MPAVPQTNASTPAVVLQSGNYSIATVRDPTGAQFYLSRSPSEDRSLLPKPVLVLPKPVTRSPWKITRNSDGTYTIENGGAPVVNIKGQLFAQLQAQAGVETRWRITSVHWQGRDQFIIESVDRAAGWSLKTTDAASVFSFVQPEIKPLASTRSIPPQYQASARFVIQRI is the target sequence: a ricin B lectin domain-containing protein from the fungal family Orbiliaceae, possibly one domain of the full protein.
QVQLVESGGGLVRPGGSLRLSCAASGSISSILSLGWYRQAPGKQRELVARIFNDIYANYADSVKGRFTISRDNAKNAVYLQMNSLKPEDTAVYYCNAVRVRYLIKDYWGQGTQVTVSS is the starting binder sequence: a nanobody, a single antibody domain that grips its target mainly through three loops, CDR1, CDR2 and CDR3.

Here is the predicted structure of the unmutated complex.
């Protein structure tokens, strides 16, 4: 497919405003879509809670997304910010000094309405789904954090597994 | 630890019905989903049906309209009603629980044989 040249009429970068949102997967070719969520059936401990990919009816929303003064974002569910623990996403119930809670959220609107990638502050890694199989429990339990691949085109294209639909509630 | 005990398997003619039961015990708080998988000889284990948090159920395409998963919260049990059985449904059926705490763990029953044959 030949690249389409960017024109001076390029849409300005979409800046996600602070607010309450759902965070969902991009629909697959069958139309299936899932939502990032904490478990609806958590234990009562204060240990970090895994962020899961769940069917909409059992999803715990909203996600409180706050744009920080440095242009990064804090992403919370139930008052707990999302952190990276050993390459996986957790909601951190107990604040811990020195733990990074900031994320970069970048619009990829050329790939679809309300679509974003979410990366570490240094952009070395981003949120990604594991290989999806709609029938597989493992594919929708917990996303991982890994380097994101993109095309070298302008604008860059990201795989569906790294793109998220973020919509105001 | 979560323990899962299946029952209800057996031999049935094509077109018949069976009801599988799975009783869950032990540390059953924080269970996200309960469900049934099956494994036919020479095939990989596959999802049959699962129910999330008592309110949402998934089914494999091959069983939709014929199988129904349900849960009895008072008994900590999950059931699989299997109607219009076909020889292709012959397999060992396993109860599964996914528990989510800090770690995500699967628990499995020992399996119950379902044979659909003339």
């Amino acid at each position: 497919m030949p690249a389409v040249p960017q024109t001076n009429a390029s849409t300005p970068a979409v800046v996600l405003q602070s607010g309450n949102y759902s965070i969902a997967t991009v629909r697959d070719p069958t139309g299936a879509q899932f939502y990032l969520s904490r478990s609806p059936s958590e234990d009562r401990s204060l240990l970090p809670k895994p962020v899961l990919v769940l069917p909409k009816p059992v999803t715990r929303s909203p996600w409180k997304i706050t744009r920080n003064s440095d242009g990064t974002y804090t992403i919370e569910n139930g008052g707990a910010p999302v952190v990276n623990i050993k390459g996986q996403l957790f909601a951190q119930l107990q604040a811990q000094a020195g733990v990074e809670t900031r994320w970069r959220i970048t619009s990829v609107h050329w790939q679809g309405r309300d679509q974003f990638i979410i990366e570490s502050v240094d952009r070395a890694a981003g949120w990604s789904l594991k290989t999806t199989d709609a029938a597989s429990v493992f594919s929708f339990v917990q996303p991982e954090i890994k380097p994101l691949a993109s095309t070298r085109s302008i604008p860059p294209q990201y795989q569906a597994s790294a793109r998220f639909v973020i919509q105001r509630i | 630890q979560v323990q899962l005990v299946e029952s209800g398997g057996g031999l049935v003619r094509p077109g018949g019905s069976l009801r599988l039961s799975c009783a869950a015990s032990g540390s059953i708080s924080s269970i996200l989903s309960l469900g049934w998988y099956r494994q036919a000889p020479g095939k990989q284990r596959e999802l049959v049906a699962r129910i999330f948090n008592d309110i949402y159920a998934n089914y494999a395409d091959s069983v939709k309209g014929r199988f129904t998963i349900s849960r009895d919260n008072a008994k900590n049990a999950v059931y699989l009603q299997m109607n219009s059985l076909k020889p292709e449904d012959t397999a060992v059926y396993y109860c599964n629980a996914v528990r989510v705490r800090y770690l995500i763990k699967d628990y499995w029953g020992q399996g119950t044989q379902v044979t659909v044959s003339s």

Residues are numbered sequentially along each chain, not by an antibody scheme. Every structure and every binding outcome here is a computer prediction; nothing was measured at the bench.

The site on the target is mostly greasy and rich in prolines. Strand residues L52, L54, I85 and F90 sit among loops carrying P40, P48, P50, P55, P57 and V58. At one edge, S41, E42 and D43 add polarity and negative charge.

In the starting design, CDR1 places L32 against the target's P40 and L54. In CDR2, F52 meets P55 and V58, N53 hydrogen-bonds to S41, I55 touches V58, and Y56 covers P55 and P57. In CDR3, V100, Y102 and I104 rest on greasy residues while R101 forms a salt bridge with D43. This design is the first reference.

Round 1: F52L

What happens if the binder's F52, a CDR2 ring lying against the target's P55 and V58, becomes a smaller, flexible leucine?

Result: F52L is predicted to bind better, and it becomes the reference. L52 keeps both contacts, and the binder's S30 now touches the target's D43. Leucine probably suits this greasy patch because it stays hydrophobic with less bulk.

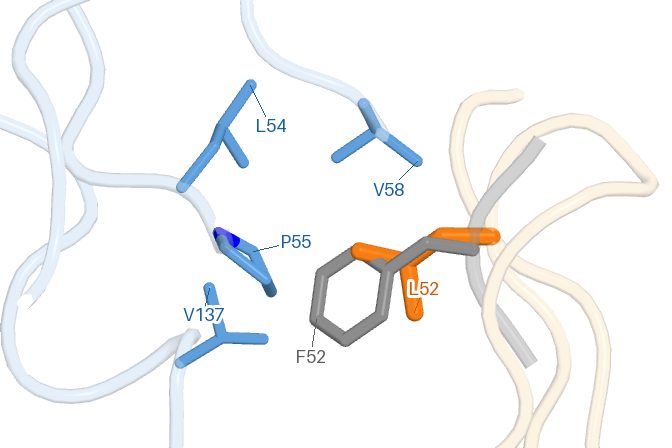
Close-up of F52L, with the old side chain in gray, the new one in orange and the target's L54, P55, V58 and V137 in blue. These views use one predicted model apiece and draw its polar contacts as dashes; only those that persist from model to model count as bonds in the text.

Round 2: I31T, Y56I and V98D

Can three mutations be absorbed together? I31 in CDR1 hydrogen-bonds to the target's S41 through its backbone, Y56 in CDR2 covers P55 and P57, and V98 in CDR3 has no steady contact.

Result: The trio ranks far worse, so the reference stands. The new side chains cannot be placed reliably, which leaves no contacts to interpret. Swapping Y56 for an aliphatic residue and adding a negative charge at 98 are both plausible culprits, but nothing here separates them.

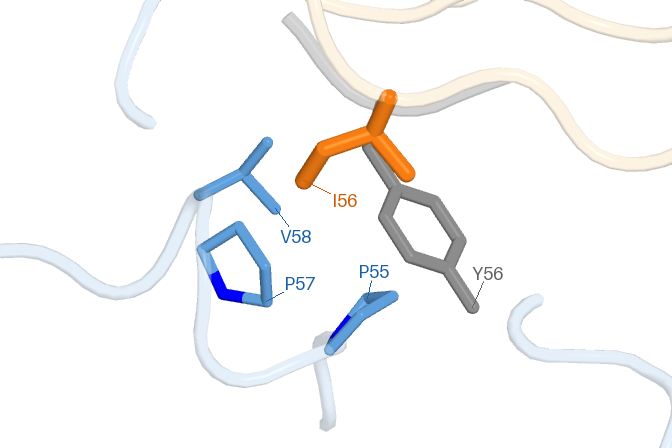
Close-up of Y56I, the variant laid onto the earlier design's pose, with the target's P55, P57 and V58.

Round 3: L32T, R50Y and Y56L

What if CDR1 and CDR2 change together? L32 rests on the target's P40, R50 lies along V137 and F138, and Y56 covers P55 and P57.

Result: Predicted affinity is far lower, and the reference is kept. The model gives no trustworthy position for the new residues. Threonine offers less greasy surface than leucine, which may contribute, though the three effects cannot be told apart.

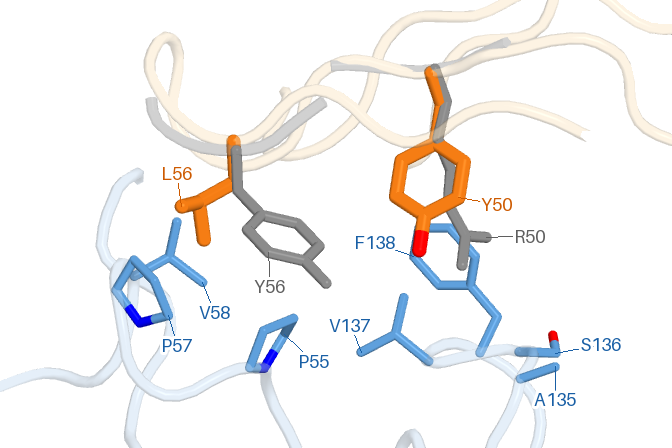
Close-up of R50Y and Y56L, the variant laid onto the earlier design's pose, with the target's P55, P57, V58, A135, S136, V137 and F138.

Round 4: S33Y, I55R and I104V

Does a new ring in CDR1 combine well with a charge in CDR2 and a trimmed side chain in CDR3? S33 has no steady contact, I55 touches the target's V58, and I104 sits against P50 and Q142.

Result: This version ranks worse, and the reference does not change. Y33 reaches V141 and V104 keeps both of the old contacts, but R55 finds no steady partner. The binder also shifts, losing N53's hydrogen bond to S41 and S30's contact with D43. A charged arginine is probably a poor stand-in for isoleucine beside V58, though the mutations were not tested singly.

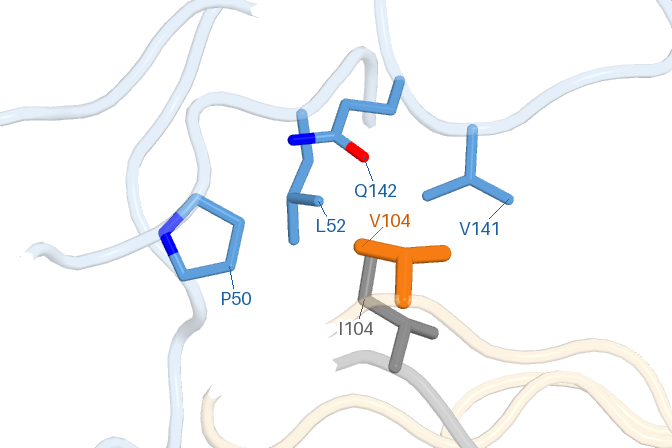
Close-up of I104V, with the target's P50, L52, V141 and Q142.

Round 5: S30Y, S33N and Y56W

Would larger side chains help? S30 touches the target's E42 and D43, S33 has no steady contact, and Y56, over P55 and P57, becomes the bulkier tryptophan.

Result: The trio is predicted to bind far worse, leaving the reference in place. None of the three new side chains settles into a dependable position. Extra bulk at 30 and 56 may be hard to fit, but that remains a guess.

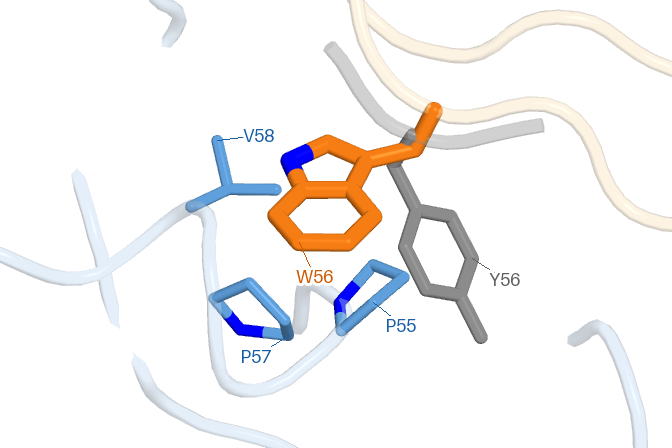
Close-up of Y56W, with the target's P55, P57 and V58.

Round 6: S30H, R50G and R101K

How much depends on the binder's arginines? R50 lies along the target's V137 and F138, and R101 both touches D43 and forms a salt bridge with it. S30, beside E42 and D43, becomes histidine.

Result: Predicted affinity drops by a large margin, and the reference holds. H30 keeps its neighbours and K101 still touches D43, but the salt bridge is no longer seen. G50 only grazes F138, as expected of a residue with no side chain to offer. The loss cannot be pinned on one mutation.

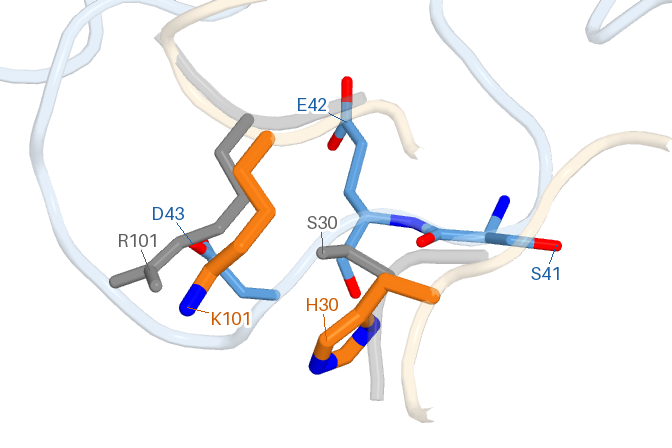
Close-up of S30H and R101K, with the target's S41, E42 and D43.

Round 7: I104P

Proline is greasy but rigid. Can it replace I104, which sits in CDR3 against the target's P50 and Q142?

Result: I104P alone ranks far worse, so the reference remains. P104 touches the target's L52 instead of P50 and Q142, and Y102 loses P48. Proline's stiffness probably disturbs how the loop settles.

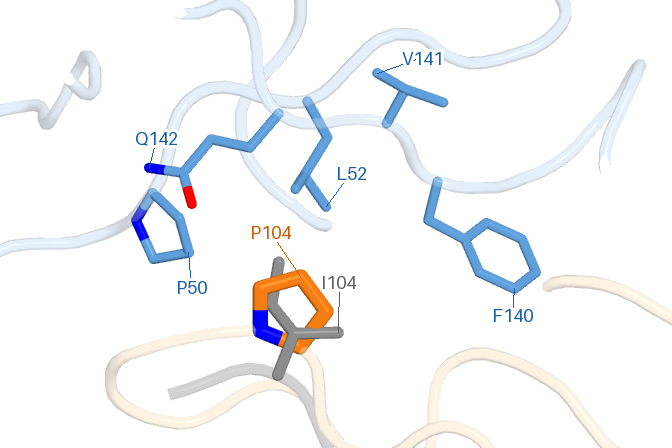
Close-up of I104P, with the target's P50, L52, F140, V141 and Q142.

Round 8: I104R

What does a long, positively charged side chain do at the same position, where I104 meets P50 and Q142?

Result: The single mutation is predicted to bind far worse, and the reference is unchanged. R104 has no reliable placement. The likely cost is putting a charge where a greasy side chain had been resting.

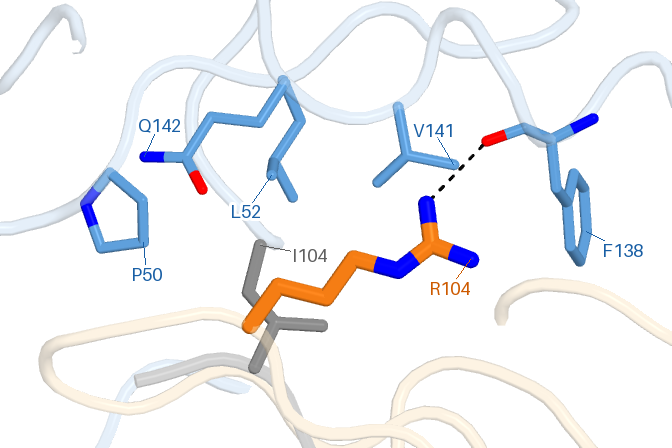
Close-up of I104R, with the target's P50, L52, F138, V141 and Q142.

Round 9: S33L, N53M and R101Y

Can greasy or aromatic residues take over from polar ones? S33 has no steady contact, N53 touches the target's P40 and hydrogen-bonds to S41, and R101 pairs with D43.

Result: The set ranks far worse, and the reference carries on. M53 keeps P40 but not the hydrogen bond, Y101 merely brushes D43, P48 and P50, and L33 finds only marginal contact. The binder shifts as well. Neither methionine nor tyrosine carries the charge needed for R101's salt bridge, which probably matters, though the blame is shared.

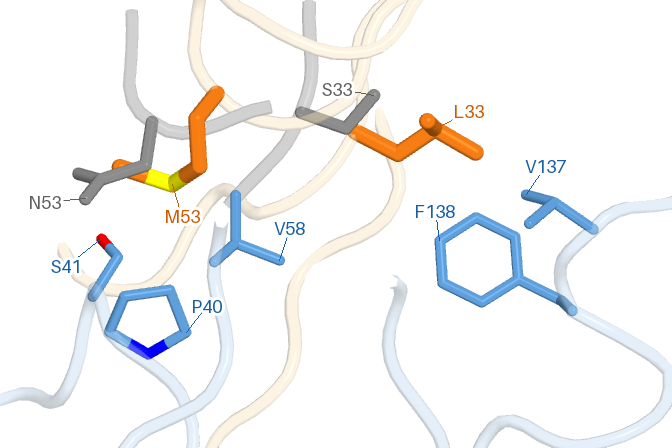
Close-up of N53M and S33L, with the target's P40, S41, V58, V137 and F138.

Round 10: N53F, V100M and Y102M

What if N53 becomes a ring while two CDR3 residues become methionine? N53 touches P40 and S41, V100 rests on S39, P50 and L52, and Y102 covers L47, P48 and F90, all on the target.

Result: Predicted affinity is far lower, and the reference stays. No new side chain has a position worth trusting. Phenylalanine cannot replace asparagine's side-chain hydrogen bonding, and methionine lacks tyrosine's ring; either could contribute.

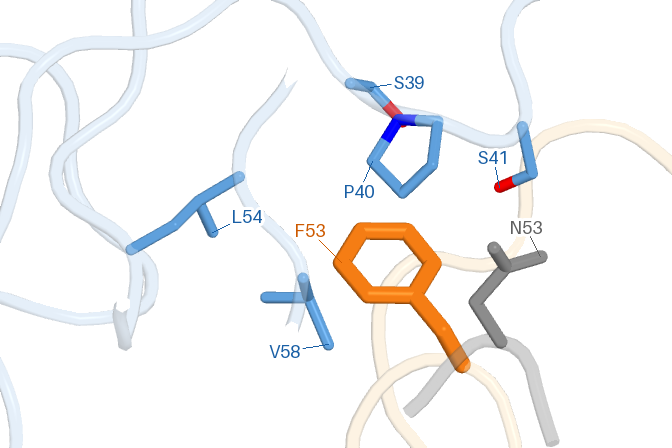
Close-up of N53F, with the target's S39, P40, S41, L54 and V58.

Round 11: S30N, L32T and L52K

How does the site respond to more polarity? S30 sits by the target's E42 and D43, L32 on P40, and L52, introduced in round 1, against P55 and V58.

Result: This combination ranks far worse, with the reference retained. The modelled positions are too uncertain to show what replaced the old contacts. A charged lysine in L52's greasy setting is a likely problem, but not an isolated one.

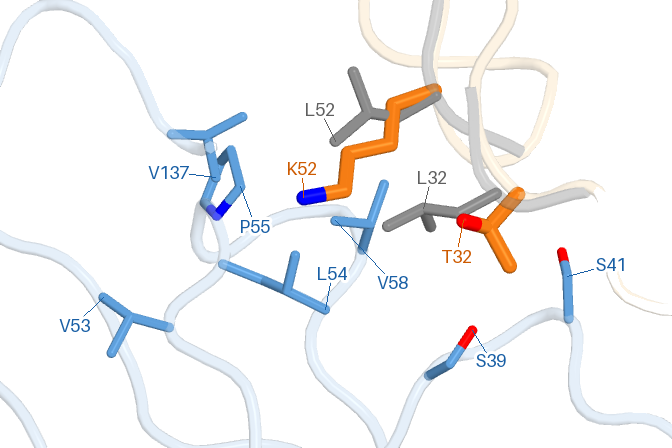
Close-up of L52K and L32T, the variant laid onto the earlier design's pose, with the target's S39, S41, V53, L54, P55, V58 and V137.

Round 12: R50K

Is positive charge all that matters at position 50? Lysine keeps it, but R50 also lies along the target's V137 and F138.

Result: R50K alone is predicted to bind far worse, so the reference survives. K50 has no steady contact, the binder shifts, and S30 loses D43. Charge alone appears insufficient; arginine's larger, flatter end group probably helps it cover this surface.

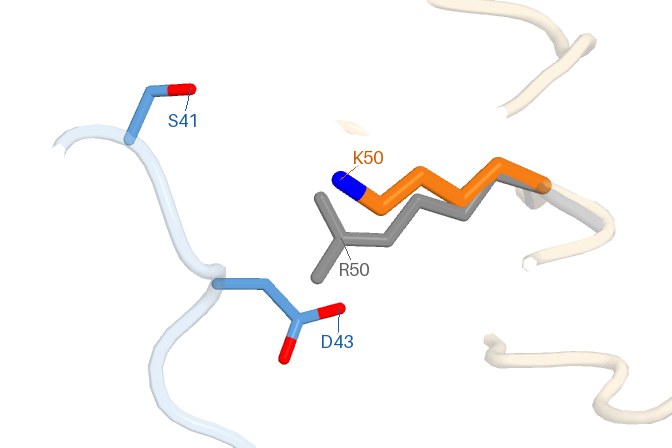
Close-up of R50K, the old binder laid onto the new pose, with the target's S41 and D43.

Round 13: S29D, L52F and I104R

Does restoring phenylalanine at 52 pair well with new charges? S29 lightly touches the target's S41, E42 and D43, L52 meets P55 and V58, and I104 meets P50 and Q142.

Result: The trio ranks worse, and the reference is not replaced. F52 keeps its contacts and adds F140, but R104 only skims F140 and Q142, while D29 puts a negative charge near negative D43. That repulsion may hurt, although three mutations arrived together.

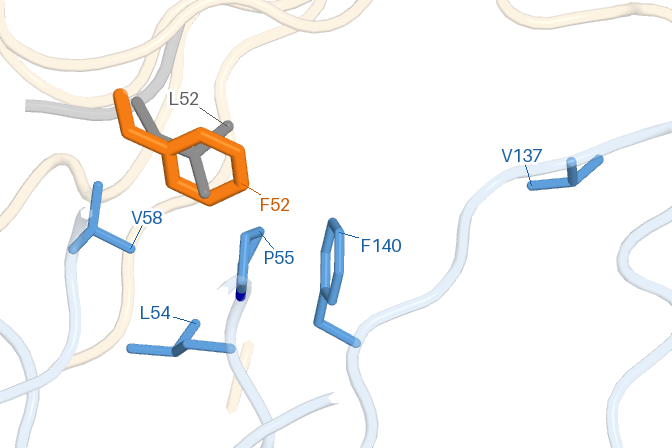
Close-up of L52F, with the target's L54, P55, V58, V137 and F140.

Round 14: I55K, Y56L and V100N

Can three hydrophobic contacts be rebuilt at once? I55 touches the target's V58, Y56 covers P55 and P57, and V100 rests on S39, P50 and L52.

Result: Predicted affinity falls steeply, and the reference persists. The new side chains have no clear placement. Lysine and asparagine are both poor matches for greasy surroundings, a probable but unseparated cause.

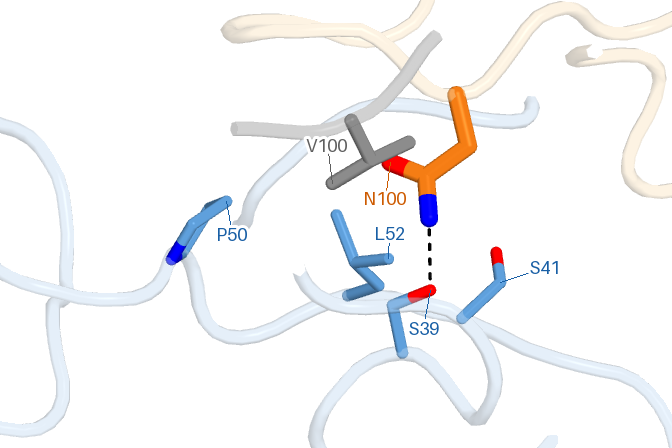
Close-up of V100N, with the target's S39, S41, P50 and L52.

Round 15: S33P, L34M and I104R

Do two CDR1 mutations change the picture for arginine at 104? S33 and L34 lack steady contacts, while I104 touches the target's P50 and Q142.

Result: The design ranks far worse, leaving the reference as it was. None of the new residues can be located with confidence. Charge at 104 is again a likely burden, since I104R did badly alone, but the CDR1 mutations may add to it.

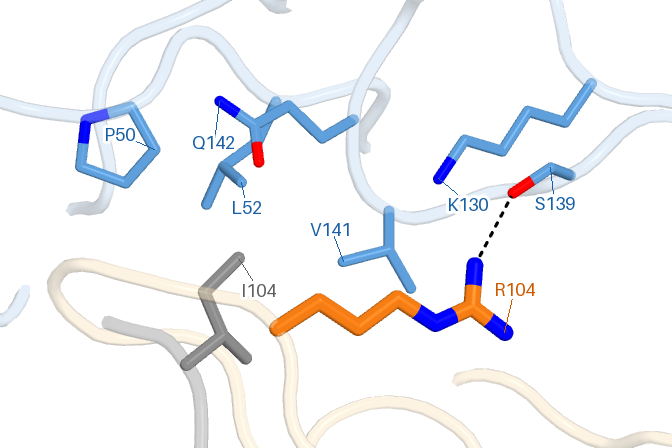
Close-up of I104R, with the target's P50, L52, K130, S139, V141 and Q142.

Round 16: L32I, R50A and L52E

What if L32 changes only in shape, while R50 is cut short and L52 becomes acidic? They touch, in turn, the target's P40, its V137 and F138, and its P55 and V58.

Result: The trio is predicted to bind far worse, and the reference endures. The contacts cannot be read from so uncertain a model. Glutamate's charge is ill suited to L52's greasy neighbours, and alanine is too short to replace arginine's reach; either may matter.

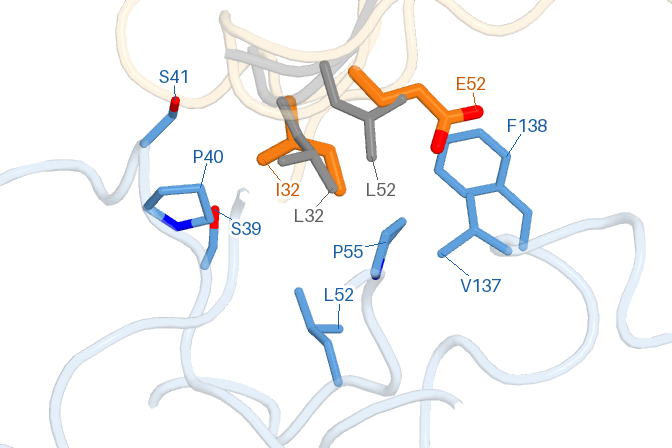
Close-up of L52E and L32I, the variant laid onto the earlier design's pose, with the target's S39, P40, S41, L52, P55, V137 and F138.

Round 17: S33V, L52F and Y102F

Can the greasy character be increased? S33 has no steady contact, L52 meets the target's P55 and V58, and Y102 covers L47, P48 and F90. Phenylalanine at 102 keeps the ring but drops the hydroxyl.

Result: The trio ranks better and becomes the new reference. F52 adds L54 and F102 adds I85, while V33 still has no steady contact. More hydrophobic contact is the likely benefit, but the individual contributions are unknown.

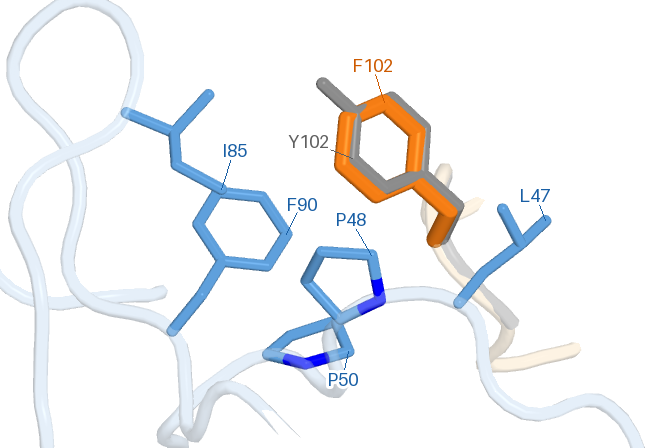
Close-up of Y102F, with the target's L47, P48, P50, I85 and F90.

Round 18: Y56V

Is a small greasy residue enough at 56, where the tyrosine covers the target's P55 and P57?

Result: Y56V alone is predicted to bind far worse, so the round 17 design remains the reference. V56 still touches both prolines, so the contact list does not explain the loss. Valine's smaller size and missing ring are the likeliest reasons.

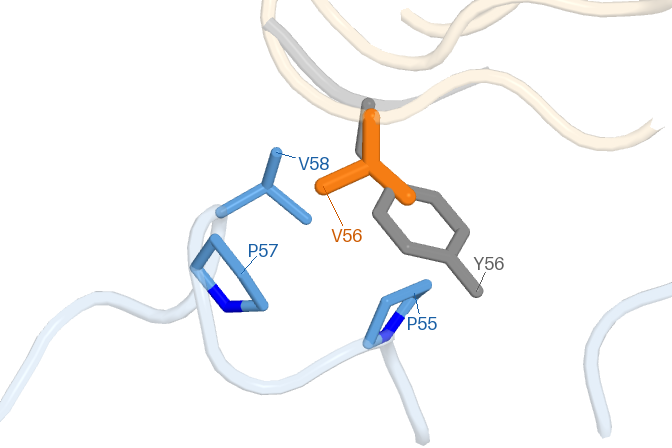
Close-up of Y56V, with the target's P55, P57 and V58.

The best design

QVQLVESGGGLVRPGGSLRLSCAASGSISSILVLGWYRQAPGKQRELVARIFNDIYANYADSVKGRFTISRDNAKNAVYLQMNSLKPEDTAVYYCNAVRVRFLIKDYWGQGTQVTVSS is the sequence of the round 17 design, the overall best, which ranks far better than the start. Position 52 went from phenylalanine to leucine and back, so only S33V and Y102F separate the two sequences.

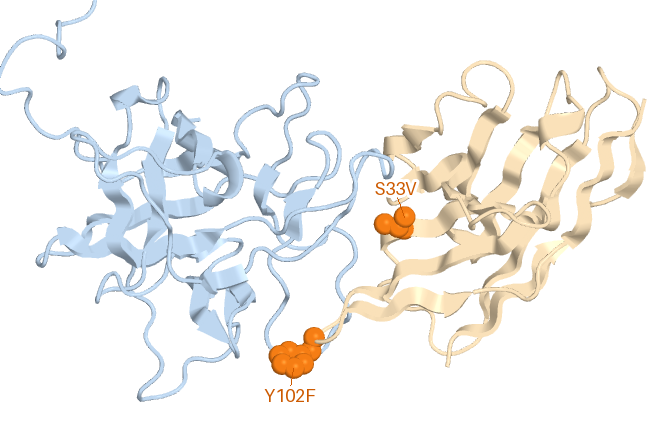
The whole final complex, with the target in pale blue, the binder in pale orange and the side chains that differ from the start as orange spheres.

What this target wants from a binder

The predictions favor a greasy surface with a few well-placed polar contacts. The clearest evidence comes from single mutations. Position 56 favors tyrosine: valine fails alone, and isoleucine, leucine and tryptophan fail in company. Position 104 favors isoleucine: proline and arginine each fail alone. Valine there keeps the contacts, but was tested only within a losing trio. Position 50 favors arginine, since even lysine falls far behind.

Position 52 wants a hydrophobic side chain, but the choice depends on context: leucine beats phenylalanine in the starting design, yet phenylalanine returns in the best one. Position 102 appears to want a large ring, with phenylalanine in the best design and methionine only in a failed group. Valine at 33 is compatible with the best design, though its own effect is unknown.

Near the target's S41 and D43, the reasonable choices are to keep N53 for its hydrogen bond and R101 for its salt bridge, and to avoid adding negative charge. Hydrophobic residues at 32, 55 and 100 also look worth keeping, but their replacements were tested only in groups, so that advice is tentative. Above all, avoid placing charge against the greasy patches, and do not assume that a preserved contact means preserved predicted affinity.